Designing a minibinder against the Ig-like C1-type domain of tapasin-related protein

Our target is the Ig-like C1-type domain of tapasin-related protein from Pongo abelii: PKVRLSLANEALLPTLICNIAGYYPLDVVVTWTREELGGSPAQVSGASFSSLRQSVAGTYSISSSLTAEPGSAGATYTCQVMHISLEEPLG

We start from a helical minibinder of 81 residues: SSPADNARIWRKMRKYIKHNGPEVRRRMMQTLQRVLERVANETSEKEIDRVADQGIADFKKKYPKDMKKAEAGAAADAANN

The predicted pose of the binder on its target:
């Protein structure tokens, strides 16, 4: 499977997009974490997910989107993907 | 929880998922999601591990035969490190 993190900056606050493609079987868990400068990493809520898509090869893809928090300058966001094909989360 | 904590939870659970079929996998993935939700704001590594271990223990009570199969497979995997 492939995971791509990208930034969509269409408004005052950037939207982070985690694109997950090429996975099989269907079951997957995605988490987002945020680490502010000088802070500890913690999971964040409020992410949305696209409709599930299936390729002609039979693998699945989905996207997760998260709007960055206002005033979180210098914060690091991580998208982690957990899937049976991966010994370690991908992100 | 941190990305490292989440990875540790995944490693704990993946070994049970790996040696079972799609029905058990789906249920274990749901359990994983619930565990991650419970520890989302937790910073204590000990408490995070406790919650994950409790989730696995609860799953073992519900699906004892499937989890015995997974434990045997996980033991074999550990021996082949």
């Amino acid at each position: 499977p492939k995971v791509r993190l990208s930034l969509a900056n269409e408004a005052l606050l950037p939207t982070l997009i985690c694109n997950i493609a090429g996975y099989y079987p269907l079951d997957v868990v995605v988490t987002w974490t945020r680490e502010e400068l000088g802070g500890s990493p913690a999971q964040v809520s409020g992410a949305s997910f696209s409709s599930l898509r299936q390729s002609v090869a039979g693998t699945y893809s989905i996207s997760s989107s998260l709007t960055a928090e206002p005033g979180s300058a210098g914060a690091t966001y991580t998208c982690q993907v957990m899937h049976i094909s991966l010994e370690e989360p991908l992100g | 929880s941190s990305p490292a904590d989440n990875a540790r939870i995944w490693r704990k659970m993946r070994k049970y998922i790996k040696h079972n079929g799609p029905e058990v996998r789906r249920r274990m993935m749901q359990t994983l999601q619930r565990v991650l939700e419970r520890v989302a704001n937790e910073t204590s590594e000990k408490e995070i591990d406790r919650v994950a271990d409790q989730g696995i223990a609860d799953f073992k009570k519900k699906y004892p035969k499937d989890m015995k199969k997974a434990e045997a497979g996980a033991a074999a995997d550990a021996a082949n490190n």

The site on the target spans strand residues, including V29, T31, Q80 and M82, and the loops around D27, around Q43 and from H83 to P89. The binder faces it mainly with its first two helices. All structures and outcomes here are computed predictions, with no affinity measurement behind them. We compare each variant with the working design, meaning the best one so far.

We begin with G55A in the binder's third helix, where the glycine has no lasting contact with the target. Predicted binding is essentially unchanged. The alanine makes no contact either, and we stay with the starting sequence.

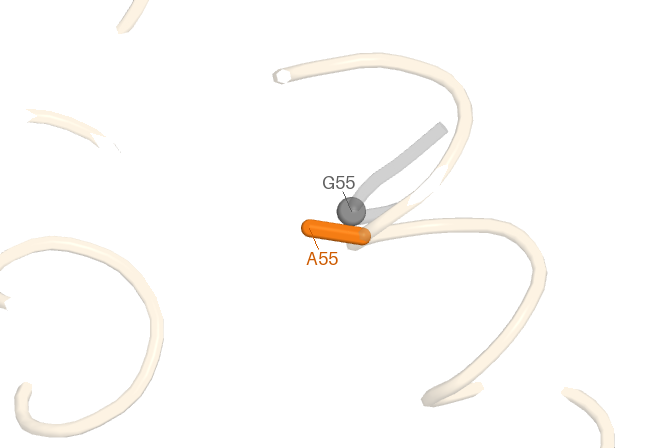
G55A, with no target residue near enough to draw; close-ups show the old side chain in gray, the new one in orange and target residues in blue. In every panel, a dashed line is a polar contact in that particular model; the text counts only contacts that most of the models share.

E23K reverses a charge in the second helix, at a glutamate that does not engage the target. Predicted affinity holds level. The lysine also stays off the target, and although binder R25 now rests against target D27, we do not keep the replacement.

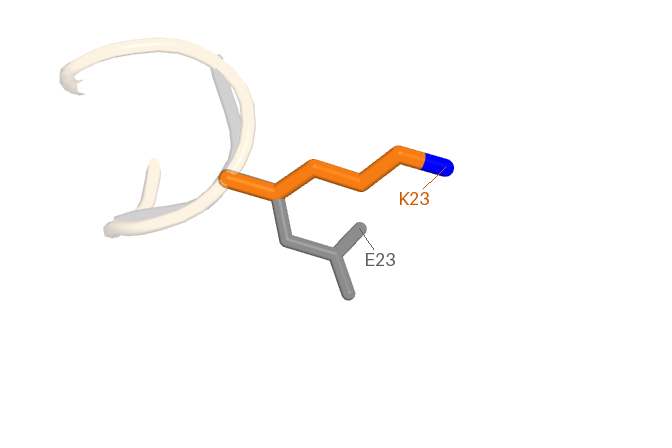
E23K, with no target residue within drawing distance.

Now we pair N6M with G55A. Binder N6, in the first helix, hydrogen-bonds to target Q80, while G55 has no target partner. Predicted binding is slightly stronger, and both replacements enter the working design. The methionine gives up the hydrogen bond and lies against target T31 and Q43. Since G55A alone made no difference, the gain probably comes from position 6, where a flexible nonpolar chain may fit the surface better than a short amide.

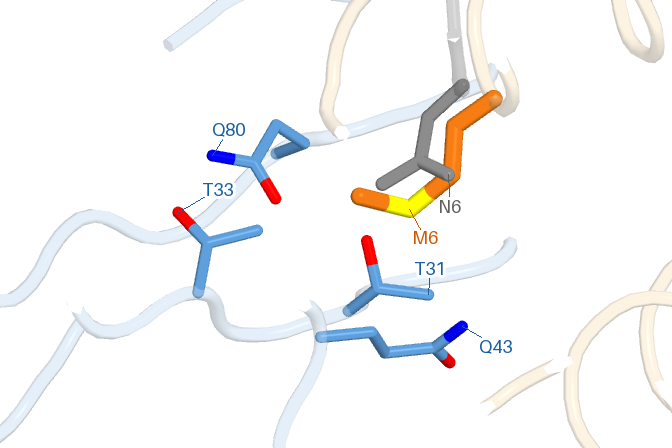
N6M beside target T31, T33, Q43 and Q80.

A7L enlarges a first-helix alanine that sits against target P89. Predicted affinity falls, so the alanine stays. The leucine meets target E88 instead of the proline, which suggests that the space by P89 suits a small side chain.

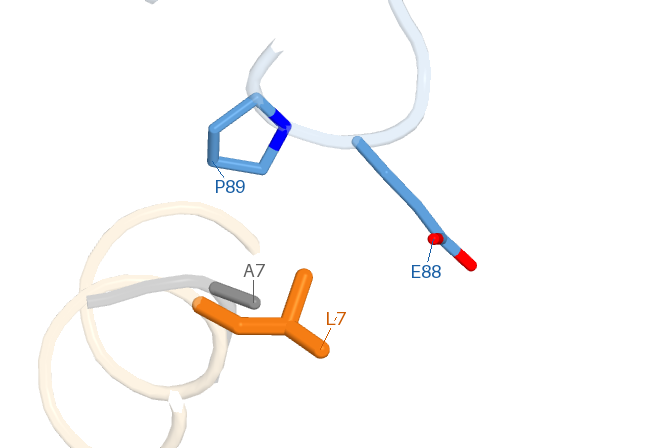
A7L with target E88 and P89.

The next variant combines Q54E in the third helix with E71M in the fourth. Neither original residue is part of the interface. The pair is computed to be favorable, and we carry both forward. The new residues remain outside the interface, so contacts do not explain the gain, and we cannot say which replacement matters.

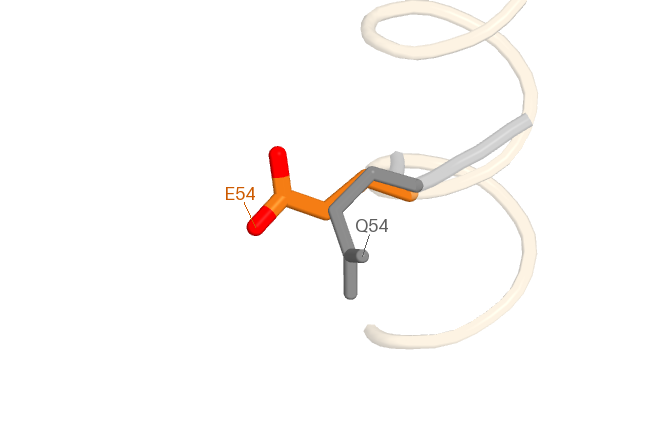
Q54E, with no target residue close enough to show.

With L36F we turn to a second-helix leucine that touches target M82 and forms a backbone hydrogen bond to target Q43. Predicted binding is weaker, and we keep the leucine. The phenylalanine retains those contacts and adds target V29 and T31, but binder S1 loses its backbone bond to Q43. Perhaps the bulky ring shifts how the binder sits; touching more of the target need not mean fitting it better.

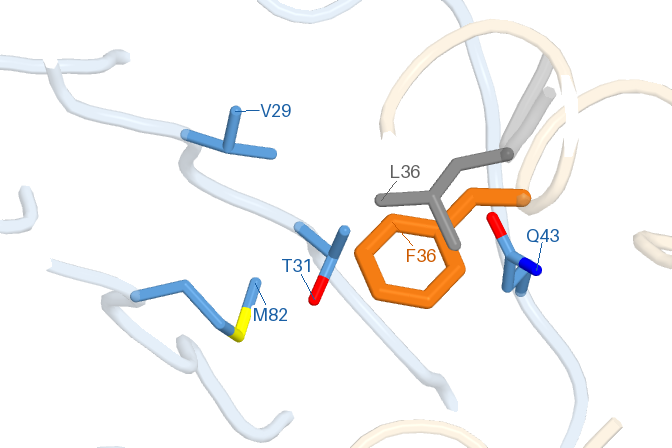
L36F among target V29, T31, Q43 and M82.

W10T and Q33Y come together. Binder W10, in the first helix, nestles among target M82, H83, I84, E88 and P89 and hydrogen-bonds to the backbone of L86. Binder Q33, in the second helix, only grazes target V29. Predicted affinity falls sharply, and we discard both. The binder can no longer be placed reliably, so we have no new contacts to read. Loss of the tryptophan's broad ring is a plausible cause, though this variant does not separate the replacements.

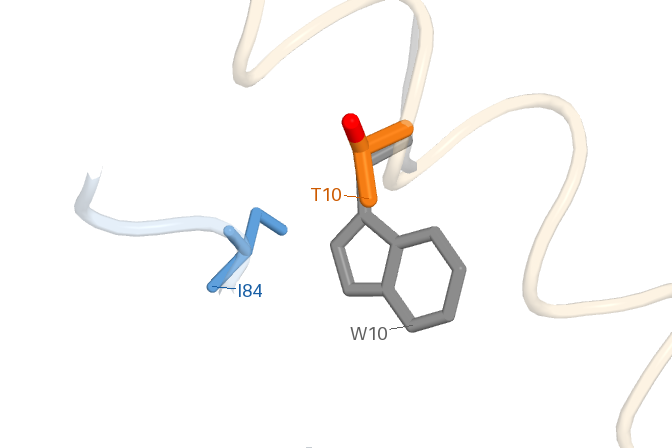
W10T near target I84, with the old binder laid onto the new pose.

M13F replaces a first-helix methionine that has no persistent contact with the target. Predicted affinity rises slightly, and F13 joins the working design. The ring does not engage the target itself, but binder Q33 settles against target V29 while binder L32 leaves target M82. A small adjustment between the binder's helices may be responsible.

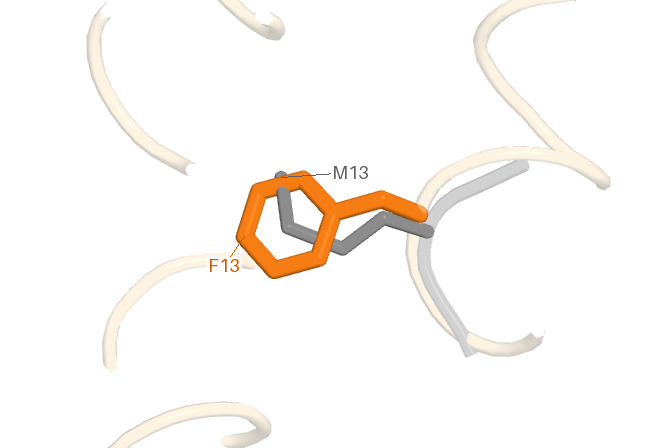
M13F, with no target residue in drawing range.

Next come M6N and K69A. Binder M6 lies against target T31 and Q43, and K69, in the fourth helix, has no target partner. The combination is computed to be strongly unfavorable, and neither is kept. The restored asparagine hydrogen-bonds to target Q43 and Q80. This fits a preference for nonpolar packing at position 6, but the loss is much larger than the earlier gain, and K69A or the changed background may contribute.

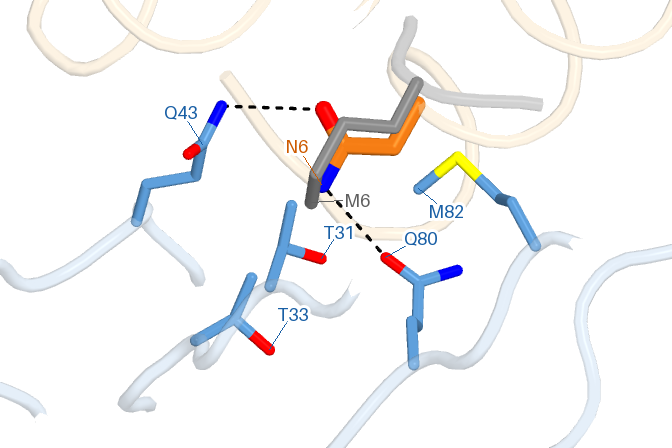
M6N with target T31, T33, Q43, Q80 and M82.

W10L changes only the tryptophan that lies along the target's stretch from M82 to P89. Predicted binding is far weaker, so W10 remains. No dependable arrangement of the complex emerges. Here the loss belongs to position 10 alone, and hydrophobicity is apparently not enough: leucine has neither the flat indole surface nor the ring NH that can bond to the backbone of target L86.

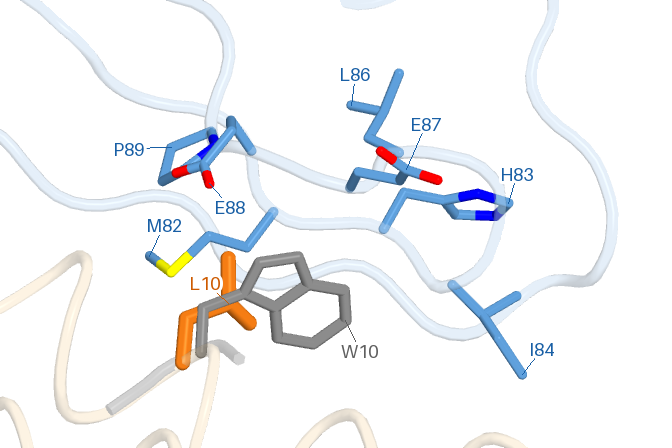
W10L with target M82, H83, I84 and L86 through P89.

Another variant joins W10S to I17V, replacing that same tryptophan and a first-helix isoleucine that also touches target I84. Predicted affinity falls steeply, and we set both aside. The binder's placement is again uncertain. Given the leucine result, removing the tryptophan is probably enough to account for this, and we learn little about the valine.

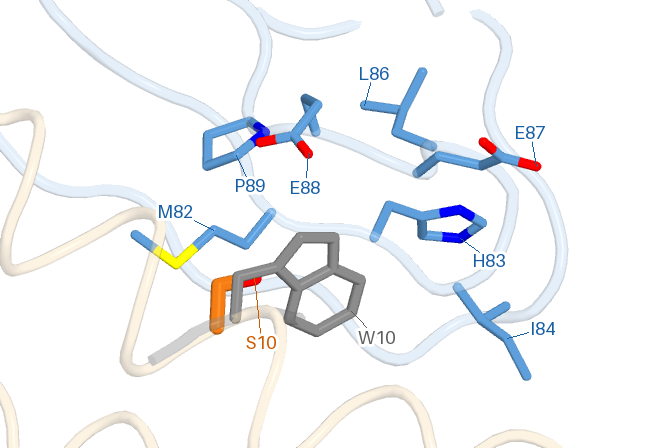
W10S with target M82, H83, I84 and L86 through P89.

N20M lies in the loop between the first two helices, where the asparagine makes no regular contact with the target. Predicted binding is stronger, and we adopt the methionine. It gains no target partner, while binder R26 and Q33 lose their contacts with target D27 and V29, respectively. These changes offer no clear reason for the improvement.

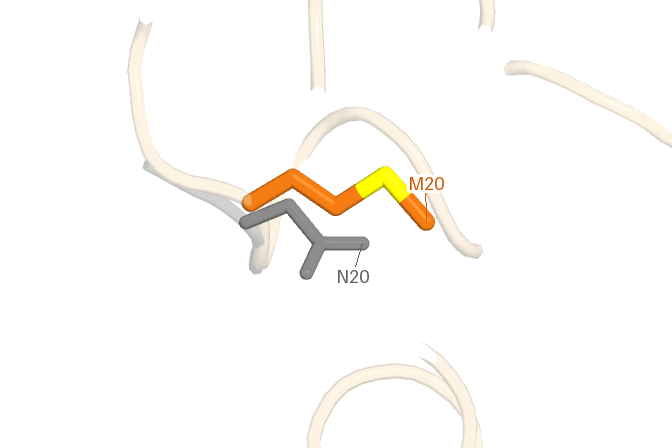
N20M, with no target residue near enough to appear.

L36N puts a polar side chain where the leucine now touches target T31 and M82. The replacement is computed to be unfavorable and is dropped. The asparagine keeps target T31 and the backbone bond to Q43 but loses M82. Taken with the phenylalanine result, this suggests that the position needs a nonpolar side chain of moderate size.

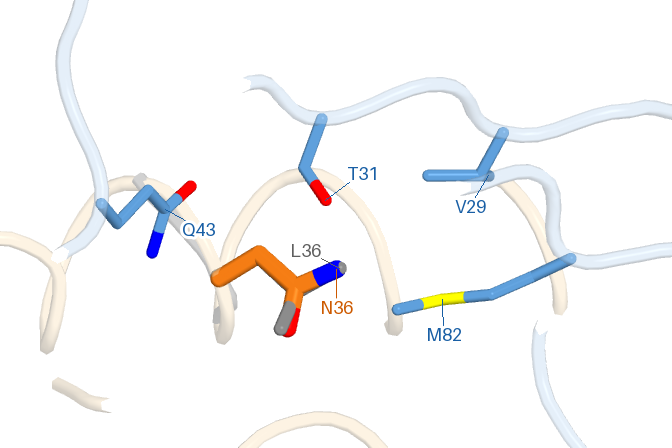
L36N among target V29, T31, Q43 and M82.

R38E reverses the charge of a second-helix arginine that lies outside the interface. Predicted affinity is about the same, and the working design stands. Binder Q33 regains target V29, but the glutamate finds no partner, which may be why its charge matters little.

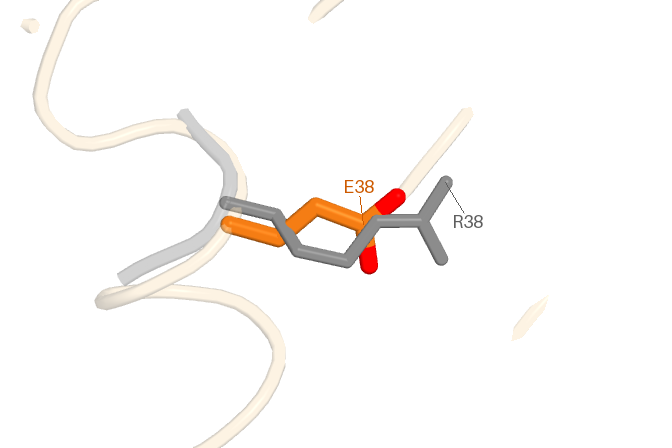
R38E, with no target residue close enough to draw.

R11N shortens a first-helix arginine that leans on target E88 and forms a salt bridge with it. Predicted binding weakens, and we retain the arginine. The asparagine has no lasting contact with the target, so the likely cost is the lost charge pair and the packing that came with it.

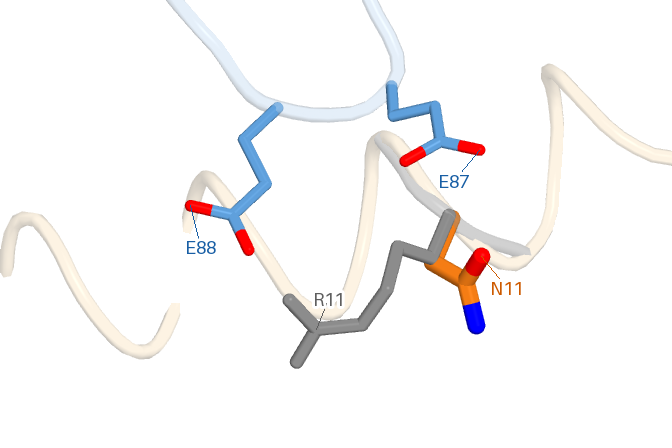
R11N with target E87 and E88.

R11K is tried together with M29H. Binder R11 pairs with target E88, while M29, in the second helix, rests on target D27 and V28. The combination is computed to be roughly neutral and is not carried forward. The lysine preserves the salt bridge, and the histidine keeps D27 but loses V28. A long, positive side chain may be what position 11 needs, although the two replacements could be offsetting each other.

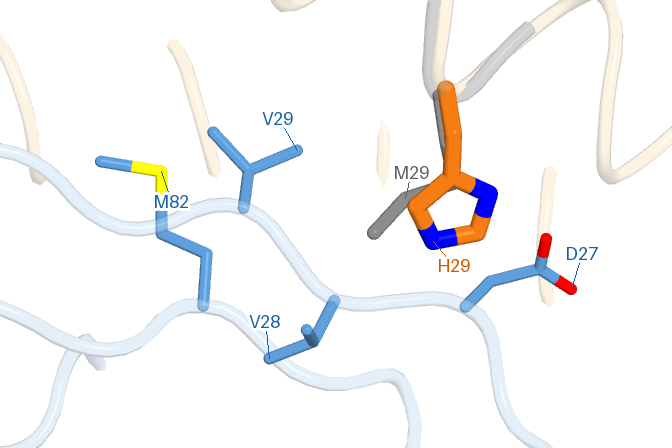
M29H with target D27, V28, V29 and M82.

The best design overall carries N6M, M13F, N20M, Q54E, G55A and E71M. Its predicted binding is far stronger than that of the start, and its interface is modelled with confidence. Here is its sequence: SSPADMARIWRKFRKYIKHMGPEVRRRMMQTLQRVLERVANETSEKEIDRVADEAIADFKKKYPKDMKKAMAGAAADAANN

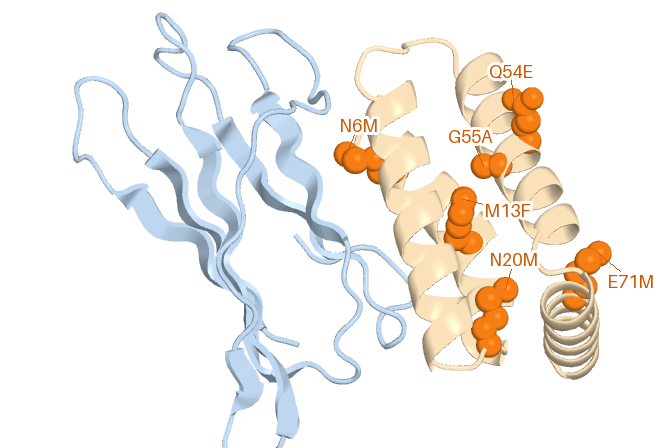
The whole final complex, with the target in pale blue, the binder in pale orange and the side chains that differ from the start as orange spheres.

So what does this target want from a binder? Above all, the predictions favor tryptophan at binder position 10, lying along target M82 to P89 and bonding to that loop's backbone. Around it, they favor a small residue at 7 against target P89, a long positive one at 11 opposite target E88, and probably methionine at 6 over target T31 and Q43. On the second helix, they favor leucine at 36 against target M82. Binder R14 bonds to the backbone of target I84 and L86, and binder R25 pairs with target D27, though neither arginine is tested here.

The predictions argue against shrinking position 10, enlarging 7, putting a short neutral residue at 11, or making 36 either bulky or polar. They also favor phenylalanine at 13, methionine at 20 and the pair E54 and M71, so binder positions with no direct hold on the target deserve attention too.